Engineer: The target is an Apple domain-containing protein from Gammaproteobacteria: MFKLNSLIALFAFSIFAVEADTLNFEMKEDISLSGKIATVKTSSKYKSVAGCAALCESKNSCAAFVLNTKAGSCSILKTVTKESTKKGSTSGIKS

The starting binder is a nanobody: QVQLVESGGGLVQAGGSLRLSCAASGSITSLSNMGWYRQAPGKQRELVAVITSGGFGIYADSVEGRSTISSDNAKNTVYLQLSSLKPEDTAVYYCNAEDDDDDDFSDANLYWGQGTQVTVSS

Here is the predicted structure of the unmutated complex.
């Protein structure tokens, strides 16, 4: 006598969609970042943490930004390979 | 409005040096930086170095320690000194300038030269 077992085994392979927080940076004071630089902006709009962060947010390929207040520059990075101490730099890594 | 003219490219042996020049003319008083990008065959254009109006140089990792960007404001000219050249440095080098008029159109704020070829032979 065979008992009828449920023949439906649903293996759901859930691909967890990682939703990136669109406004979330890990902020680092007095830190510069090494990596592939996509562009450097020095115009007035981008010489602030807010402006530099907004530029990075606007680009899907941006992994991080570095604001160097001594140079007056906003660097947009595609990759991050190293962190280093640099007084007067503020960095943000997209989380 | 702004014209950028590169010079100083050419053929050089590995381990050699070149100095690239970029002369700017036209409405140049509002430029916030100038710099150099390069594009090798089959590759995307990449940043090499940028000099700010305050004279600070920012360099790609690939040329850090073997390049120097500098400016001569009397000549409206920016220089890129490349040393210890490698075959991987073979590319067209483009001068670039950013305008500081804070326009919402970021591409309208950028000027490009026509490029100068650098070829490094082994």
């Amino acid at each position: 006598m065979f008992k009828l077992n449920s023949l439906i085994a649903l293996f759901a392979f859930s691909i967890f969609a990682v939703e990136a927080d669109t406004l979330n940076f890990e902020m680092k004071e007095d830190i510069s970042l090494s990596g592939k630089i996509a562009t450097v902006k020095t115009s007035s709009k981008y010489k602030s943490v807010a402006g530099c962060a907004a530029l990075c947010e606007s680009k899907n390929s941006c992994a991080a930004f570095v604001l160097n207040t001594k140079a007056g520059s906003c660097s947009i990075l595609k990759t991050v390979t190293k962190e280093s101490t640099k007084k007067g730099s503020t960095s943000g890594i997209k989380s | 409005q702004v014209q950028l003219v590169e010079s100083g490219g050419g053929l050089v042996q590995a381990g050699g040096s070149l100095r690239l020049s970029c002369a700017a003319s036209g409405s140049i008083t509002s430029l916030s930086n100038m710099g150099w990008y390069r594009q090798a065959p089959g590759k995307q254009r990449e940043l090499v170095a940028v000099i700010t109006s305050g004279g600070f140089g920012i360099y790609a990792d690939s040329v850090e320690g073997r390049s120097t960007i500098s400016s001569d404001n009397a000549k409206n000219t920016v220089y890129l000194q490349l040393s210890s050249l490698k075959p991987e440095d073979t590319a067209v080098y483009y001068c670039n300038a950013e305008d500081d008029d804070d326009d919402d159109f970021s591409d309208a704020n950028l000027y490009w030269g026509q490029g100068t070829q650098v070829t490094v032979s082994s």

Where do they meet?

Analyst: Around the target's strand at T39 to K41 and the loop that follows, including T42. Binder residues L47, V50 and I58 cover target V40, while the CDR1 loop meets T42 and the acidic CDR3 loop faces target K41 and K45. Numbering runs sequentially along each chain, not by an antibody scheme. Every binding verdict comes from scoring the interface of a predicted structure, so neither is measured.

Engineer: What does S32I/V50G do to the binder?

Analyst: S32 hydrogen-bonds to target T42, and V50 rests against target V40. Predicted binding is sharply reduced, and the mutant has no reliable pose. Losing a hydroxyl and a hydrophobic contact could both matter.

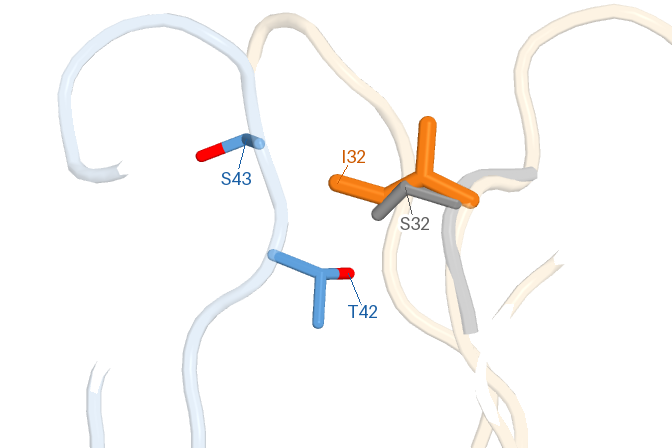
S32I overlaid on the earlier pose near target T42 and S43, with the old side chain gray, the new one orange and target residues blue. Dashes in these pictures mark polar contacts in a single prediction; the text counts only contacts that most of the models share.

Engineer: And F56A/Y59I?

Analyst: F56 lies against target A71, while Y59 grazes target I37. The mutant scores below the start. Its placement is uncertain, but alanine plausibly leaves bare the surface that the ring covers.

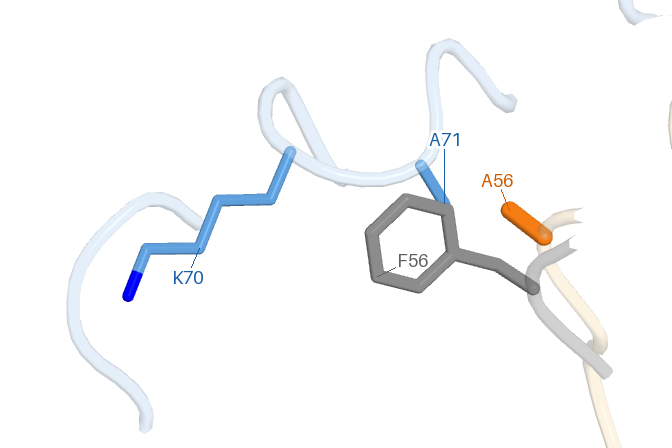
F56A beside target K70 and A71.

Engineer: What about N33Y/Y59M?

Analyst: N33 touches and hydrogen-bonds to target T42, and Y59 has only its light contact with target I37. This pair is predicted to weaken binding greatly. No dependable pose emerges, though tyrosine may be too bulky beside T42.

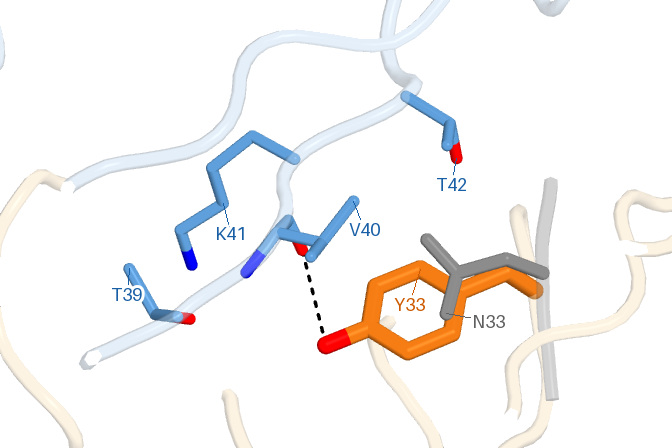
N33Y with target T39, V40, K41 and T42.

Engineer: How does S32H/E98A fare?

Analyst: Both original residues hydrogen-bond to target T42. E98 also bonds to target S43 and forms a salt bridge, a pairing of opposite charges, with target K41. Predicted binding is reduced. H32 only brushes T42, A98 makes no lasting contact, and binder D104 loses its salt bridge to target K45. New contacts from binder T52 and D100 apparently fail to compensate.

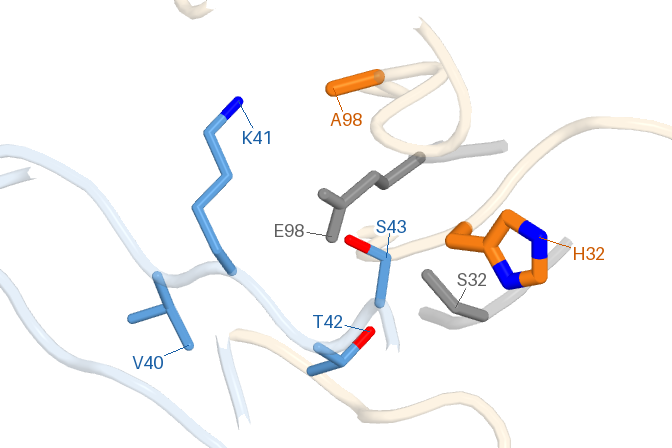
S32H/E98A near target K41, T42 and S43.

Engineer: What happens with N33L/S106K?

Analyst: N33 bonds to target T42, and S106 skims target K41. The mutant scores far below the start and cannot be placed reliably. The added lysine might repel K41, but the two changes cannot be judged separately.

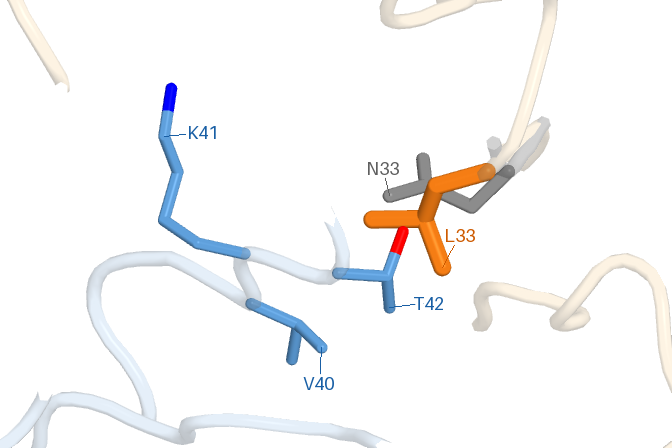
N33L overlaid on the earlier pose, with target V40, K41 and T42.

Engineer: And S32Q/T52W?

Analyst: S32 bonds to target T42, and T52 sits against target A71. Predicted binding is greatly reduced. With no trustworthy pose, crowding by two larger side chains is only a guess.

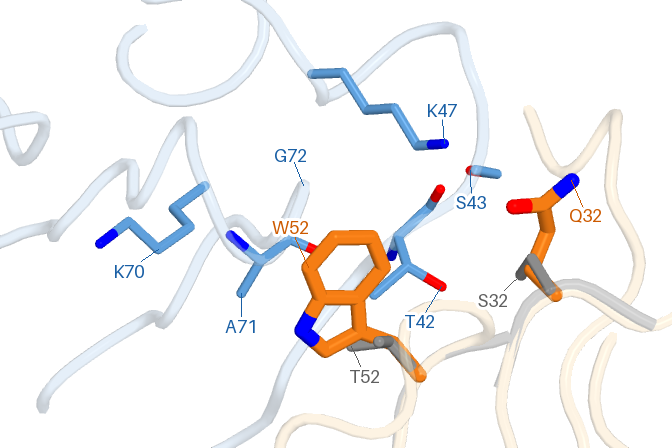
S32Q/T52W superimposed on the earlier pose, near target T42, S43 and A71.

Engineer: What does N33T/F56L give?

Analyst: N33 meets target T42, and F56 meets target A71. The changes are predicted to diminish binding. The pose is unresolved, although leucine may be a poor substitute for a flat aromatic ring.

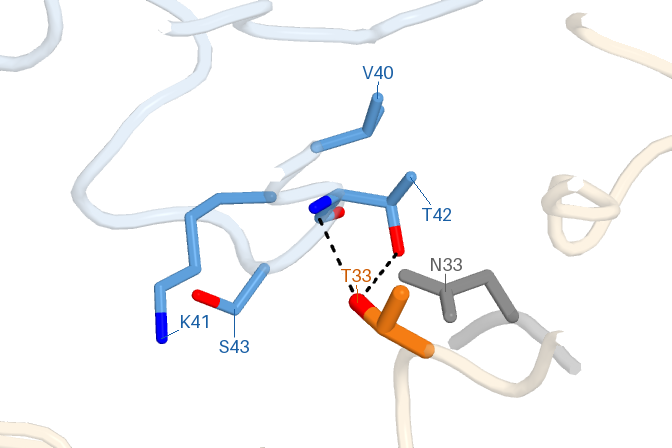
N33T beside target V40 through S43.

Engineer: How about S32A/T52I?

Analyst: S32 hydrogen-bonds to target T42, and T52 touches target A71. This mutant scores below the start. A32 keeps the backbone bond to T42, and I52 contacts both T42 and A71. However, the serine's side-chain bond disappears, as do binder N33's packing against T42 and binder D104's salt bridge. Those losses may outweigh the gains.

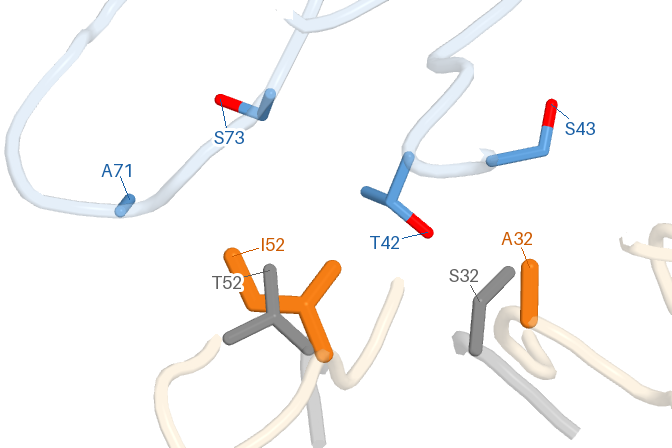
S32A/T52I with target T42, S43, A71 and S73.

Engineer: And S32D/L110K?

Analyst: S32 bonds to target T42, while L110 just reaches target K41. Predicted binding is essentially unchanged, so the start remains the running best. D32 bonds to T42 and the backbone of target S43, and binder D102 gains bonds to target S44 and K45. Meanwhile, K110 puts a positive charge near K41, and binder E98 loses its bonds to T42. The effects probably cancel.

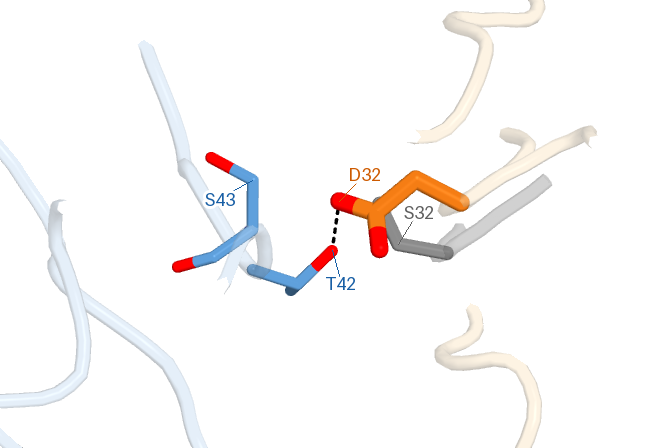
S32D next to target T42 and S43.

Engineer: What comes of I58Y/D99Q?

Analyst: I58 presses against target V40, and D99 grazes target S43. The pair is predicted to weaken binding severely, with no credible pose. Tyrosine may fit poorly against V40, and removing an acid may lessen attraction to the target's lysines.

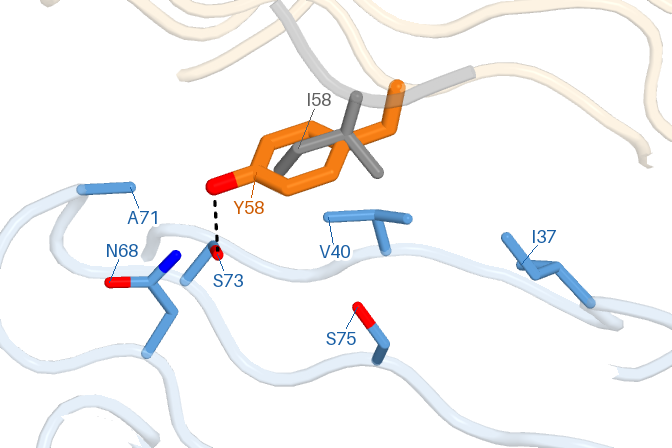
I58Y among target I37, V40, N68 and S73.

Engineer: And S32Y/Y59R?

Analyst: S32 bonds to target T42, and Y59 brushes target I37. Predicted binding is much reduced. The pose is too uncertain for contacts to explain why.

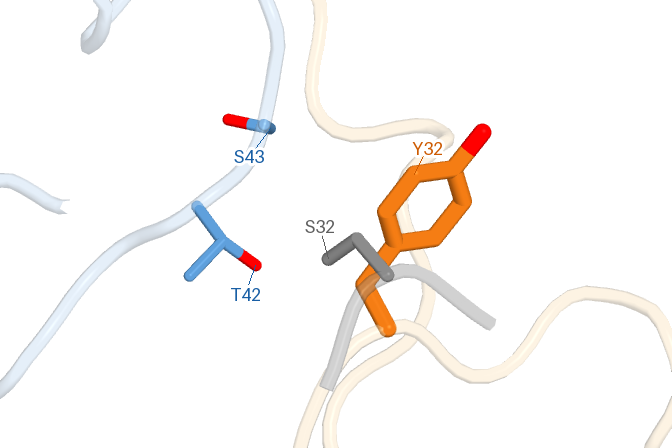
S32Y near target T42 and S43.

Engineer: Where does F56N/E98V land?

Analyst: F56 covers target A71, while E98 engages target K41, T42 and S43. The mutant scores below the start and has no settled pose. Giving up both the ring and the glutamate's polar contacts could be responsible.

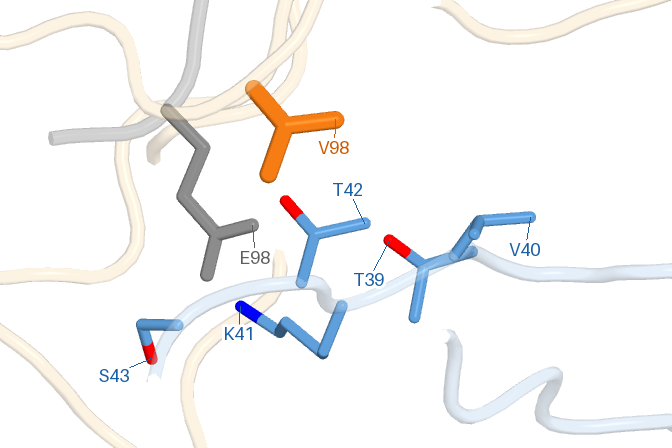
E98V alongside target T39 through S43.

Engineer: What about N33L/E98I?

Analyst: N33 and E98 both bond to target T42, and E98 also holds target K41 and S43. Predicted binding is improved, making this the running best. The binder shifts: L33 rests on T42, I98 has no stable target contact, and binder S32 loses its bonds to T42. Binder D61 now nestles against target S34 and G35, with a backbone-to-backbone bond to G35. Since N33L also appears in a losing mutant, the benefit may depend on this pairing and the new pose.

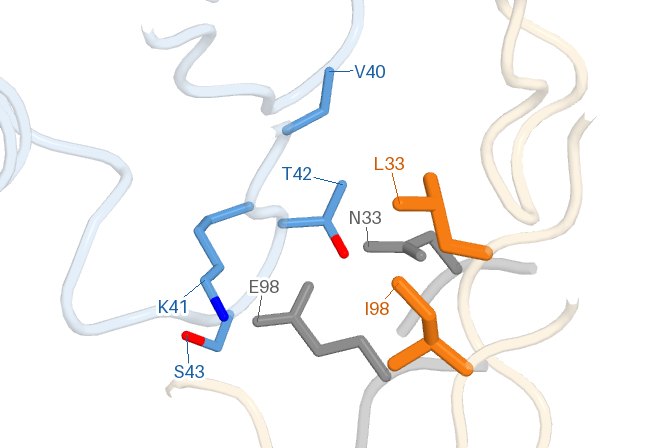
N33L/E98I with target V40 through S43.

Engineer: On that background, what does D103L/D104S do?

Analyst: The backbone of D103 bonds to target K41. D104 forms a salt bridge with target K45 and a hydrogen bond with target Y46. Predicted binding is sharply reduced. No reliable pose remains, perhaps because this lysine-bearing surface needs acidic partners.

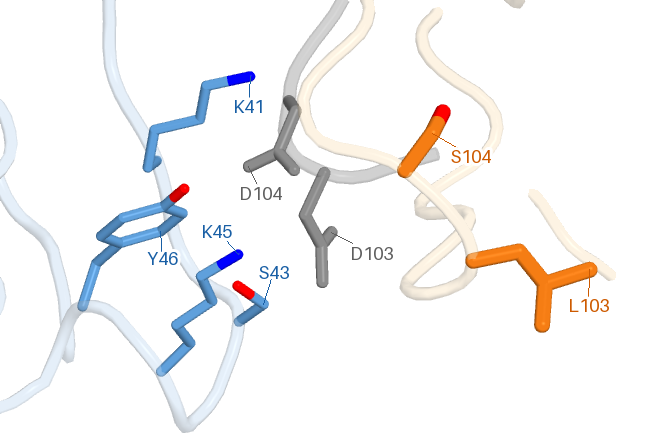
D103L/D104S overlaid on the earlier pose, with target K41, K45 and Y46.

Engineer: And S32L/D104R?

Analyst: S32 now only skims target T42, while D104 holds target K45 and Y46. The mutant scores far below the running best. Its placement is unclear, but reversing the charge opposite K45 would plausibly turn attraction into repulsion.

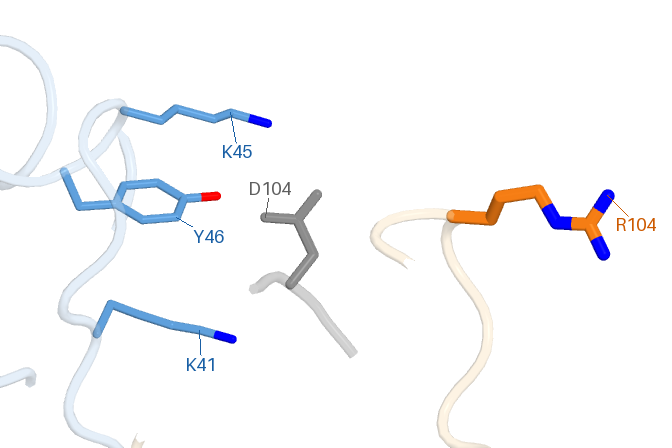
D104R superimposed on the earlier pose, near target K41, K45 and Y46.

Engineer: How does F56N/D103P do?

Analyst: F56 lies against target K70 and A71, and D103 bonds through its backbone to target K41. These changes are predicted to diminish binding greatly. There is no dependable pose, but asparagine removes the ring, and proline removes a charge and could distort the loop.

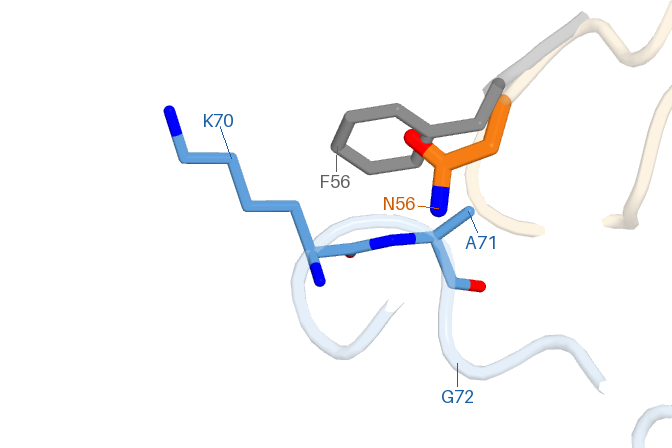
F56N overlaid on the earlier pose, beside target K70, A71 and G72.

Engineer: What about F56W/D104R?

Analyst: F56 contacts target K70 and A71, and D104 pairs with target K45 and Y46. Predicted binding is heavily reduced, without a convincing pose. Every mutant replacing D104 fares badly, which suggests that the acid matters, though none changes it alone.

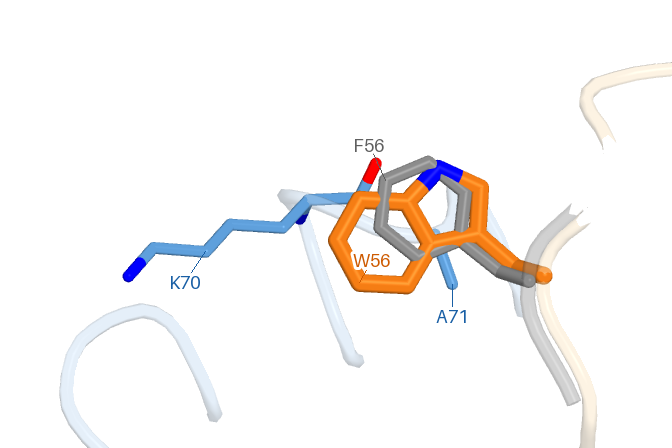
F56W next to target K70 and A71.

Engineer: And S53G/L110K?

Analyst: Neither S53 nor L110 has a steady contact with the target in the running best. The pair is predicted to boost binding greatly, and both changes are carried forward. Neither new residue makes a steady contact either, so contacts do not explain the gain. Glycine might let CDR2 adopt a more favorable shape, but its effect cannot be separated from the lysine's.

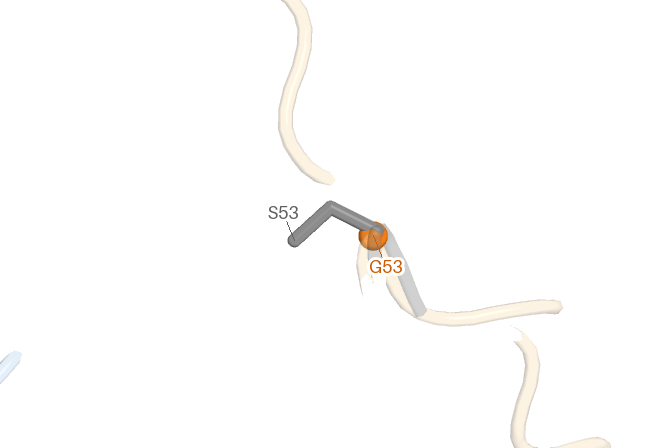
S53G, with no target residue close enough to be drawn.

Engineer: What does T52I/F56Y do from there?

Analyst: T52 lightly touches target T42 and A71, and F56 rests on target K70 and A71. This mutant is predicted to strengthen binding and becomes the running best. I52 fits against T42 and A71, while Y56 keeps the A71 contact and hydrogen-bonds to target N68 and K86. Binder A60, D99 and D100 gain contacts too. Tyrosine likely suits this spot by retaining the ring and adding a hydroxyl, and isoleucine may fill space better. Neither earns sole credit, and T52I also occurs in the losing S32A/T52I.

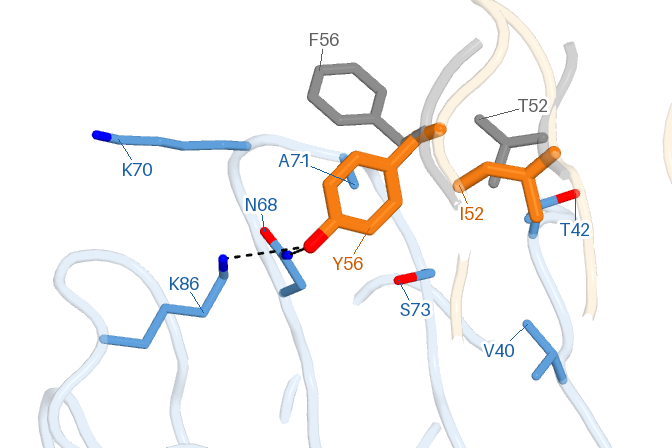
T52I/F56Y among target T42, N68, A71 and K86.

Engineer: Which design is best overall?

Analyst: The one carrying N33L/T52I/S53G/F56Y/E98I/L110K, whose predicted binding is greatly improved over the start: QVQLVESGGGLVQAGGSLRLSCAASGSITSLSLMGWYRQAPGKQRELVAVIIGGGYGIYADSVEGRSTISSDNAKNTVYLQLSSLKPEDTAVYYCNAIDDDDDDFSDANKYWGQGTQVTVSS

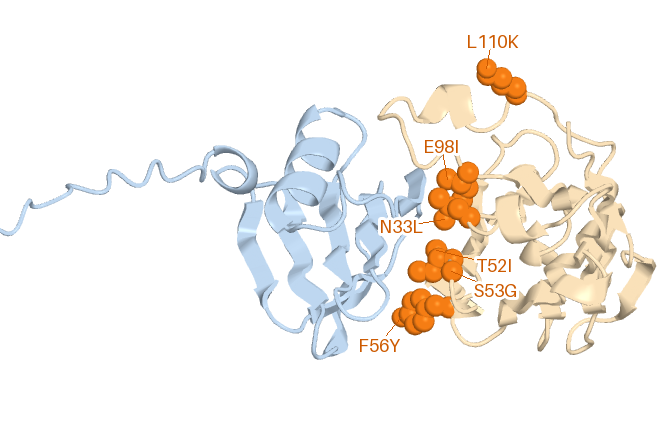
The final complex, with the target pale blue, the binder pale orange and side chains that differ from the start as orange spheres.

Engineer: So what does this target want from a binder?

Analyst: The predictions favor hydrophobic side chains over the target's central strand and neighboring loops. Binder V50 and I58 cover target V40, binder L47 and A60 meet target I37, and binder I52 spans target T42 and A71. Binder F105 lies against a patch that includes target A38, L55 and I76. At binder position 56, they favor tyrosine, which can pack and hydrogen-bond at once.

They also favor acidic residues around that core. Binder D61 and E64 engage the target around S34, while binder D99, D100, D102 and D103 hydrogen-bond to target K41 through S43 and K59, often through backbone atoms. The binder combinations L33 with I98 and G53 with K110 are favored as pairs, even though they make little direct contact.

The predictions argue against stripping acids from the CDR3 aspartate run, especially putting a positive charge at 104, and against removing the ring at 56. Glycine at 50, tryptophan at 52, tyrosine at 33 or 58 and bulky residues at 32 also appear only in losing mutants. Because all changes come in pairs, each of these cautions is an inference.